# Design review: a nanobody against a chagasin-domain protein from Phnomibacter

The target is a proteinase inhibitor I42 chagasin domain-containing protein from Phnomibacter; the sequence below may be one domain of it. Proteins of this family are known as inhibitors of cysteine proteases. The binder is a nanobody, numbered sequentially along the chain shown rather than by an antibody scheme.

Target sequence: MRITLHIGESKTILLQKEAVGGYNWQLQNPDEESLQISTSILPAKSKVIGAGAVLEVKITATKKGTFLLLATYCRSWEKQAAKVQQYEVVVL

Starting binder sequence: QVQLVESGGGLVQAGGSLRLSCAASGSISRYDILGWYRQAPGKQRELVAAIINGDLTAYADSVKGRFTLSRDNAKNTVYLQMNSLKPEDTAVYYCNVYGSREYWGQGTQVTVSS

The predicted pose of the binder on its target:
């Protein structure tokens, strides 16, 4: 997925988290001086029993370039992610 | 500064195997993310596999169980072992490393005939 930002702009993405299984999303920020990543947990608005939460990820661009942001969905003891989401962040 | 050179692409029958290599001109252990991407005609470039922070592997769902990512730090080389190849795996495969800067190889063509 490609995100285009100007310096100083932000984009918010939403990642669904299951309530069970010990899985969590982790953000892999390859350049903390160029991208600022903040996360917060939002309760799921679904009334389905066992519905998880939503991880809100705010990406703020501070330096021009192209950056690969990866989000991995894994248990803390596992060496292979169950899911991966890739974001190509292009900062103009 | 690093240069990346992919090799090992080619034509293979469905069900076959290929091993892609990505040779780096310098140390690959300094990069946070080492990966393989592919782009088929008329499609966006997509992640195939990555090693993240030296030990966490991630695979696209379409390749899980068939492809294996590995590396040899002594040779500064990243490998993609591709088994049980399908026609939909046909693409140009690109090596990528990322840390403070992103670097791409030139790509290697993989063609899987039915």
């Amino acid at each position: 997925m490609r995100i285009t930002l100007h310096i100083g702009e932000s984009k918010t993405i939403l990642l669904q988290k299951e309530a069970v299984g010990g899985y969590n999303w982790q953000l892999q920020n390859p350049d903390e001086e160029s991208l600022q990543i903040s996360t917060s947990i939002l309760p799921a608005k679904s009334k389905v029993i066992g519905a998880g939460a939503v991880l809100e990820v705010k990406i703020t661009a501070t330096k021009k370039g192209t950056f690969l942001l990866l989000a991995t969905y894994c248990r803390s003891w596992e060496k292979q992610a169950a899911k991966v989401q890739q974001y190509e962040v292009v900062v103009l | 500064q690093v240069q990346l050179v992919e090799s090992g692409g080619g034509l293979v029958q469905a069900g076959g195997s290929l091993r892609l290599s990505c040779a780096a001109s310098g140390s690959i252990s300094r990069y946070d993310i080492l990966g393989w991407y592919r782009q088929a005609p008329g499609k966006q470039r997509e992640l195939v596999a990555a090693i993240i922070n030296g030990d966490l592997t991630a695979y696209a769902d379409s390749v899980k169980g068939r492809f294996t990512l590995s590396r040899d730090n002594a040779k500064n080389t990243v490998y993609l072992q591709m088994n049980s190849l399908k026609p939909e795996d046909t693409a140009v495969y690109y090596c990528n490393v990322y840390g403070s800067r992103e670097y791409w190889g030139q790509g290697t063509q993989v063609t899987v005939s039915s």

Every structure and every verdict on binding here was computed from predicted complexes; nothing was measured.

## The site

In the starting model, the binder's CDR2 lay along target residues K79 to A81. L56 packed there and on T72 and C74, T57 paired backbone to backbone with K79 and A81, and D55 formed a salt bridge with K79. Framework residues Y37, L47 and W104 covered target L68 and V84. In CDR3, Y98 packed on target P30 and L68. P30 is followed by three acidic target residues, D31, E32 and E33.

Each candidate below was built on the parent, meaning the best design so far.

## L56->H

This replacement put histidine in the middle of CDR2, where the binder's L56 packed on target T72, C74, K79, Q80 and A81. Checked in silico, L56->H looked like a binder downgrade, and the parent stayed. The model did not place H56 with confidence, so no new contacts can be read. A more polar ring probably suits this greasy contact less well than leucine.

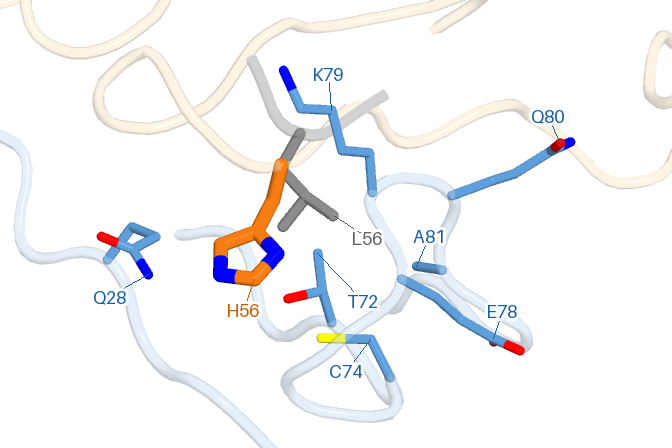
L56->H, old side chain gray and new one orange, with target residues Q28, T72, C74, E78, K79, Q80 and A81 in blue. Only one of the repeated predictions is pictured each time, with dashes for its possible hydrogen bonds; the discussion ignores those that don't recur across predictions.

## E102->T

Binder residue E102, late in CDR3, made only marginal contact with target T66 and L68. With threonine there, predicted target binding was enhanced, and T102 was carried forward. The new side chain had only a slight contact with L68, so the contacts don't explain the gain. Removing a negative charge from a loop near the target's acidic stretch may have helped.

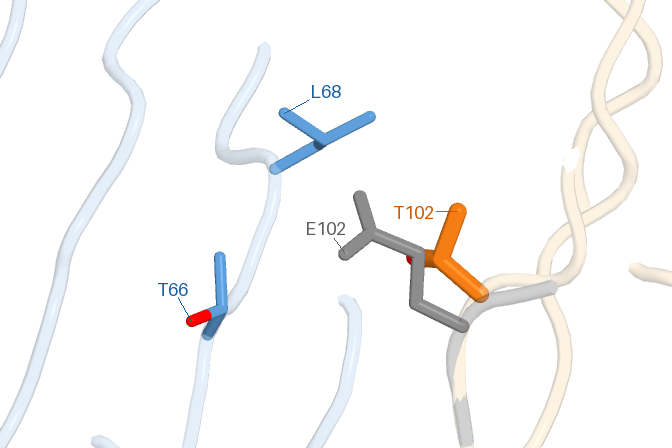
E102->T beside target residues T66 and L68.

## L56->I

Here the same CDR2 leucine, packed in the new parent on target T72, K79, Q80 and A81, became isoleucine. Compared with the parent, the candidate was predicted to give equivalent binding, so it was not adopted. I56 packed on C74 instead, while binder L47 gained packing on L70 and T102 a side-chain hydrogen bond to the backbone of P30. Keeping a greasy side chain of the same size probably kept most of the value.

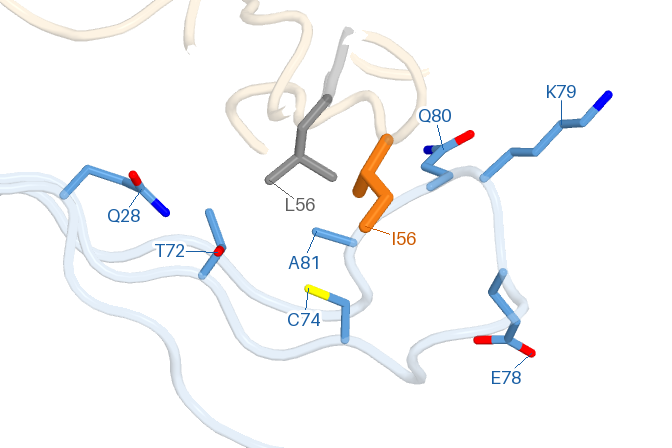
L56->I with target residues Q28, T72, C74, E78, K79, Q80 and A81.

## D55->S

The binder's D55 packed on target K79 and formed a salt bridge with it. Per the model, D55->S probably does not alter affinity for the target; the parent stayed. S55 had little contact with K79 and lost the charge pairing, which suggests that this salt bridge contributed little to the predicted binding.

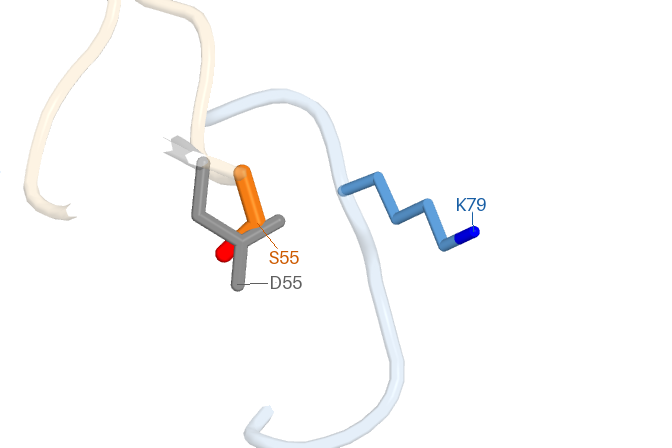
D55->S beside target residue K79.

## L56->M with T57->P

Two neighbors in CDR2 changed together. L56 packed on target T72, K79, Q80 and A81; T57 paired backbone to backbone with K79 and A81, and its side chain bonded to the backbone of K79. Binding after the double replacement was predicted, tentatively, to be much reduced, and the parent stayed. Neither new residue was placed confidently. Proline is poorly suited to backbone pairing, a likely part of the loss, but the two effects were not separated.

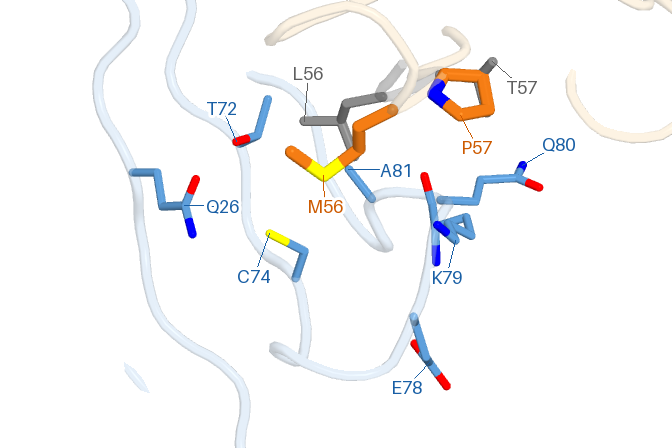
L56->M and T57->P with target residues Q26, T72, C74, E78, K79, Q80 and A81.

## Y98->L

In CDR3, the binder's Y98 packed on target P30 and made a side-chain hydrogen bond to its backbone. Relative to the parent, leucine was predicted to strengthen the association with the target, and L98 was carried forward. It still packed on P30. Elsewhere, binder S100 gained backbone pairing with E32, L47 packed on L70 and I52 on T72, while Y37 lost its packing on Q86. The smaller side chain may have let the loop settle closer.

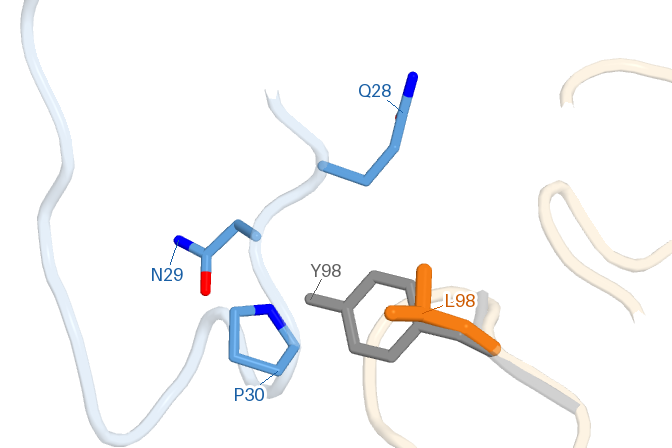
Y98->L, the old binder laid onto the new pose, with target residues Q28, N29 and P30.

## I33->G with T57->L

The binder's I33, in CDR1, packed on target Q28. T57 held its backbone pairing with K79 and A81 and its side-chain bond to the backbone of K79. Checked in silico, the pair looked like a large binder upgrade, and both replacements were carried forward. G33 had no steady target contact. L57 kept the backbone pairing and exchanged the side-chain bond for packing on Q80, a trade that may have paid. Binder N53 also gained a hydrogen bond to Q26, while I52 lost T72. The share owed to each replacement is unknown.

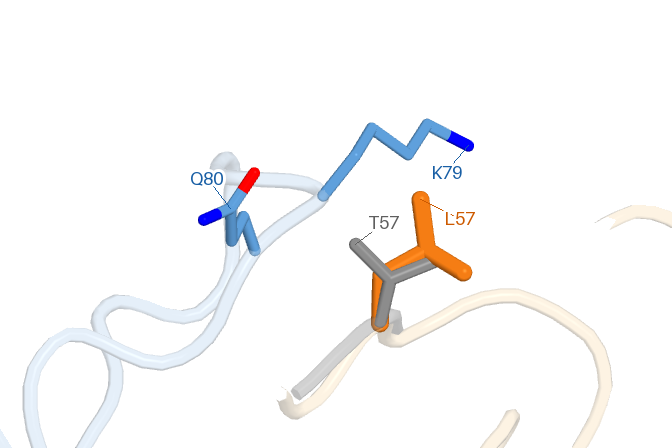
T57->L with target residues K79 and Q80.

## D55->S with Y59->W

D55 again formed its salt bridge with target K79, and the binder's Y59, at the far end of CDR2, packed on Q80. For this double mutant, predicted target binding was sharply diminished, and the parent stayed. Neither new side chain had a confident placement. D55->S had cost nothing noticeable in an earlier parent, so the bulkier tryptophan is the likelier culprit, though it was never tried alone.

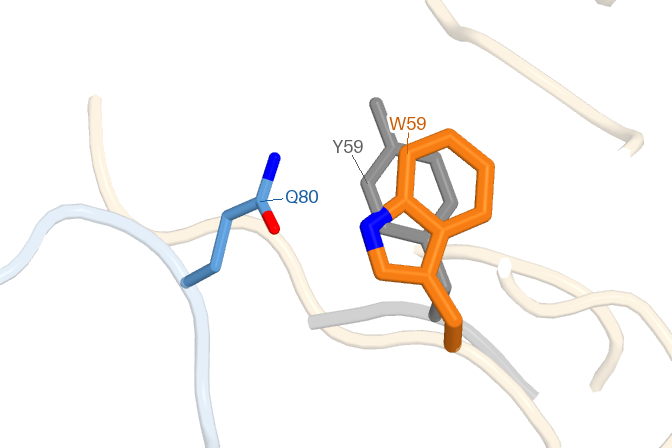
Y59->W beside target residue Q80.

## L57->I with Y59->K

The binder's L57 packed on target Q80 and paired through its backbone with K79 and A81; Y59 packed on Q80 as well. Compared with the parent, this candidate was predicted to bind much more loosely, and it was dropped. Neither new residue was confidently placed. Lysine brings a positive charge close to the target's K79, a plausible source of trouble, but the isoleucine may share the blame.

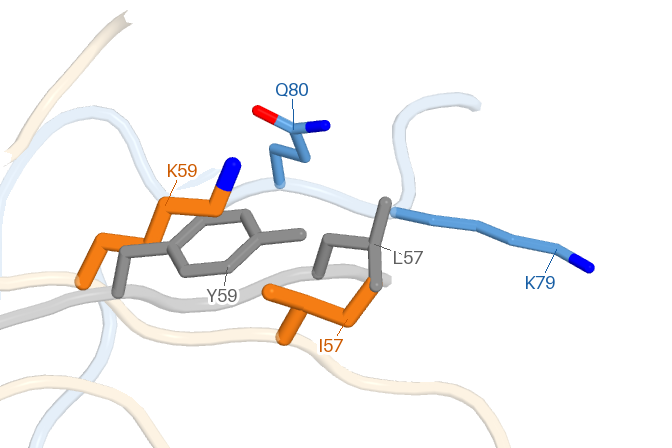
L57->I and Y59->K with target residues K79 and Q80.

## G99->D

G99, in the binder's CDR3, only grazed target N29. Per the model, aspartate here probably lowers affinity by a wide margin, so the parent stayed. D99 touched P30 lightly. Binder Q44 lost E88, and R45 lost L68 and its backbone bond to Q86; L47, K64 and T102 gained contacts that evidently did not compensate. A negative charge beside target D31, E32 and E33 is probably unwelcome.

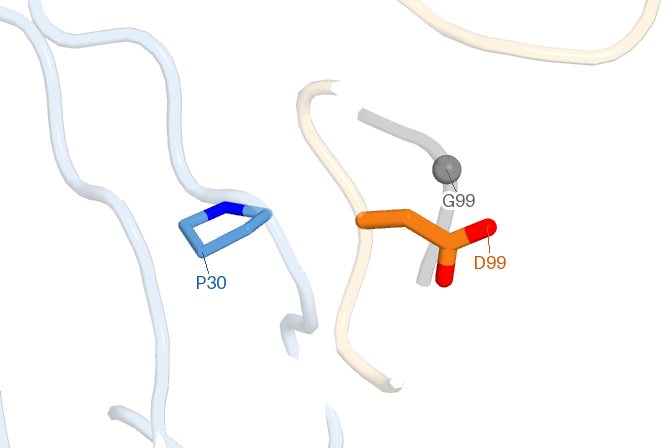
G99->D, the old binder laid onto the new pose, with target residue P30.

## L98->I

The binder's L98 packed on target P30, and isoleucine is a greasy side chain of the same size. Binding after L98->I was predicted to be unchanged, tentatively, and leucine was kept. I98 packed on Q28 rather than P30, so either neighbor seems able to support a greasy residue here.

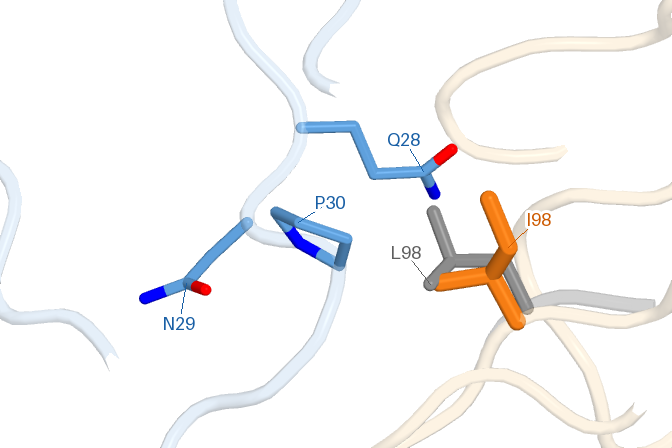
L98->I with target residues Q28, N29 and P30.

## A58->M

In CDR2, the binder's small A58 lightly touched target T72, A81 and V84. Relative to the parent, methionine was predicted to weaken the association with the target, and alanine stayed. The binder adopted a different pose, with M58 packed on E88. The longer side chain probably did not fit the original arrangement.

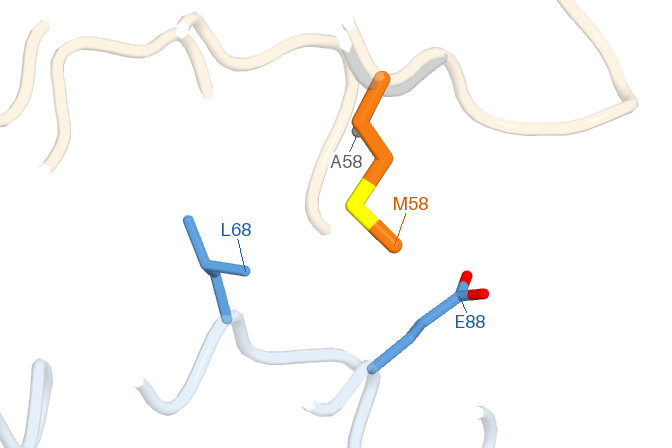
A58->M, the old binder laid onto the new pose, with target residues L68 and E88.

## L98->V

Position 98 was tried again, this time with the shorter valine replacing the leucine on target P30. Checked in silico, it looked like a wash, and the parent stayed. V98 packed on Q28. Contacts from binder Q44 to E88 and R101 to D31 disappeared without a visible penalty. Modest changes in greasy bulk appear to be tolerated.

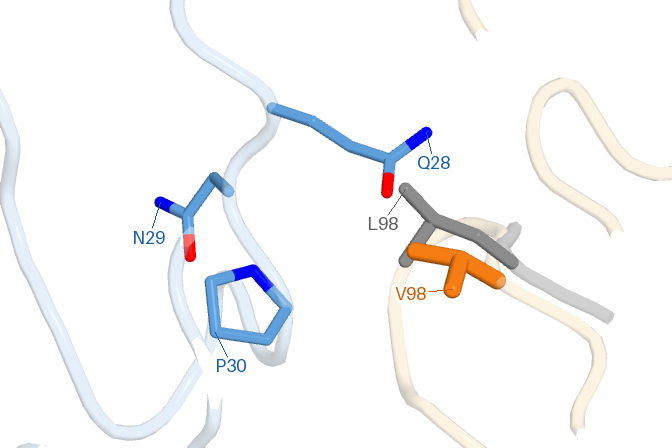
L98->V with target residues Q28, N29 and P30.

## L57->F with G99->D

This candidate changed L57, which packed on target Q80 and paired with K79 and A81, together with G99, which grazed N29. Predicted target binding was strongly diminished, and the parent stayed. F57 kept the backbone pairing but lost the packing on Q80; D99 touched P30. Since G99->D had done similar harm alone, the phenylalanine cannot be judged from this result.

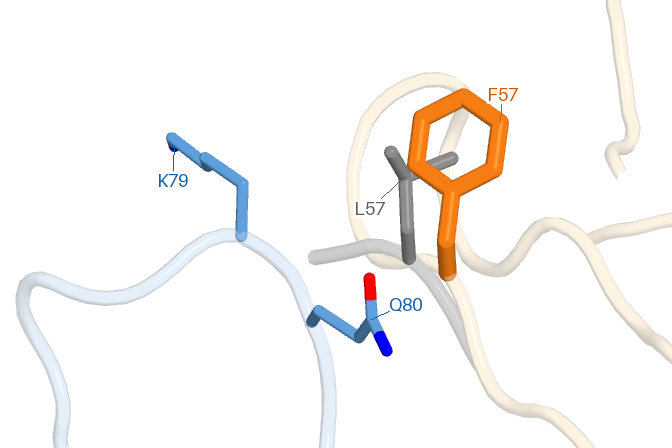
L57->F with target residues K79 and Q80.

## Y59->H with T102->I

Y59 packed on target Q80. T102 bonded to the backbone of P30 through both its own backbone and its side chain. Compared with the parent, the pair was predicted to give much looser binding, and it was dropped. H59 only brushed Q80 and V84, while I102 moved to T66, F67 and L68. Isoleucine cannot replace threonine's side-chain hydrogen bond, a possible factor, but the two replacements were not separated.

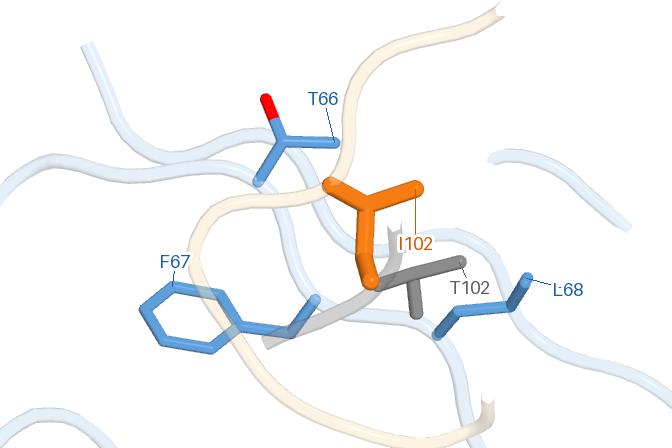
T102->I, the old binder laid onto the new pose, with target residues T66, F67 and L68.

## R101->G

The binder's R101, in CDR3, packed on target D31 and formed a salt bridge with it. Per the model, glycine here probably lowers affinity greatly, and arginine stayed. G101 had only slight contact with T66 and L68, and binder residues Q44 and R45 lost framework contacts. Losing the positive charge opposite an acidic residue is the likely reason.

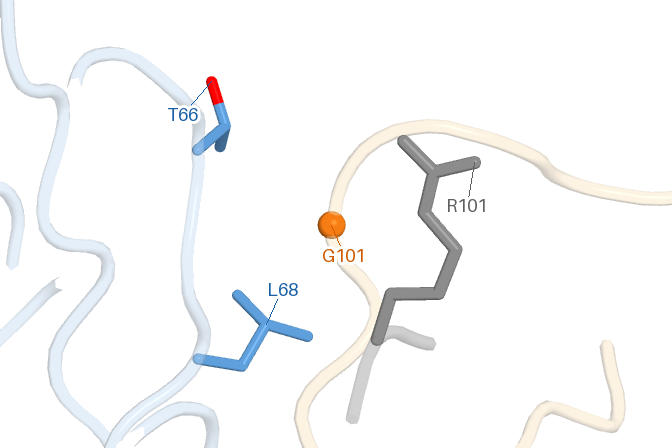
R101->G, the old binder laid onto the new pose, with target residues T66 and L68.

## L98->N with S100->R

L98 packed on target P30, and S100 paired backbone to backbone with E32. Binding after this double replacement was predicted, tentatively, to be improved, and both were carried forward. N98 still packed on P30 and added a hydrogen bond to Q28. R100 extended the backbone pairing to E33 and packed on it, where its positive charge suits the acidic residue. The gain cannot be divided between them.

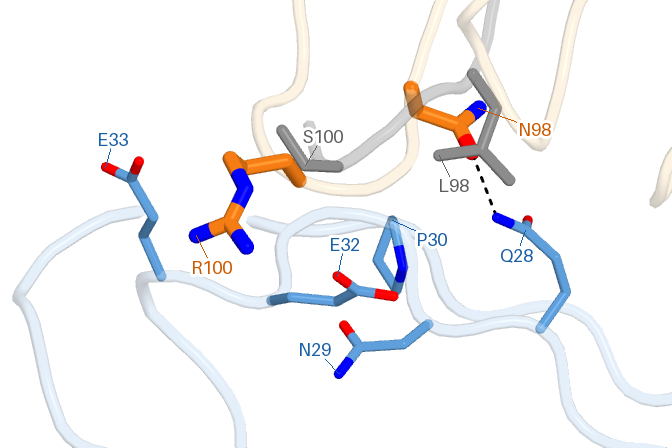
L98->N and S100->R with target residues Q28, N29, P30, E32 and E33.

## N98->Y

The new N98, bonded to target Q28 and packed on P30, was replaced by tyrosine. Relative to the parent, this was predicted to weaken the association with the target, and asparagine stayed. Y98 packed on Q28, N29 and P30, yet binder G99 lost backbone pairing with P30 and D31, and T102 lost its packing on D31. The larger ring may have disturbed the loop around it.

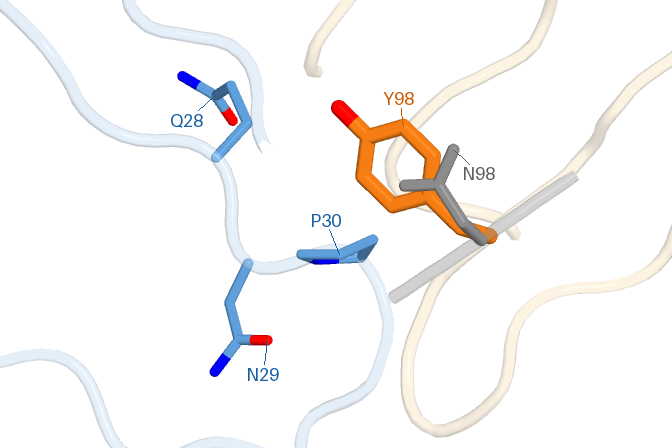
N98->Y with target residues Q28, N29 and P30.

## The final design

The best design was therefore the parent carrying N98 and R100, with G33, L57 and T102 from earlier rounds. It was predicted to be far better than the start.

Final binder sequence: QVQLVESGGGLVQAGGSLRLSCAASGSISRYDGLGWYRQAPGKQRELVAAIINGDLLAYADSVKGRFTLSRDNAKNTVYLQMNSLKPEDTAVYYCNVNGRRTYWGQGTQVTVSS

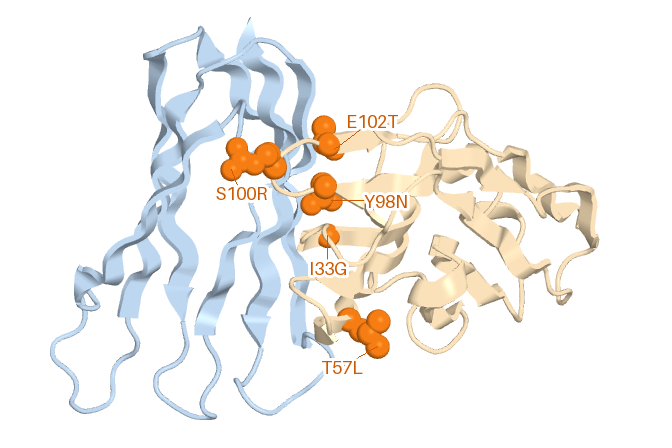
The whole final complex, target pale blue and binder pale orange, with side chains that differ from the start as orange spheres.

## What this target wants from a binder

The predictions favor two main anchors. The first is CDR2 along target K79 to A81. Position 56 wants a greasy side chain: leucine and isoleucine were equivalent, and histidine was worse. Position 57 should keep its backbone pairing, and leucine is the best-supported choice, although it arrived together with G33. Position 58 should stay small. Tyrosine is the safe choice at 59, since tryptophan, lysine and histidine all appeared in much weaker candidates, though always with a second change. The salt bridge from D55 looked dispensable when tested alone.

The second anchor is CDR3 against target Q28 to E33. Here the acidic residues favor positive charge: R101 mattered greatly, and R100 came in with a successful pair. Keep glycine at 99 and avoid acids there. Position 98 accepts leucine, isoleucine or valine about equally, did well as asparagine alongside R100, and was worse as tyrosine in both settings that compared it. At 102, threonine is preferred to glutamate; isoleucine remains doubtful, having been tried only with H59.

One loose end remains: the binder's own D32 sits close to target E32, an unfavorable pairing of like charges that no candidate addressed.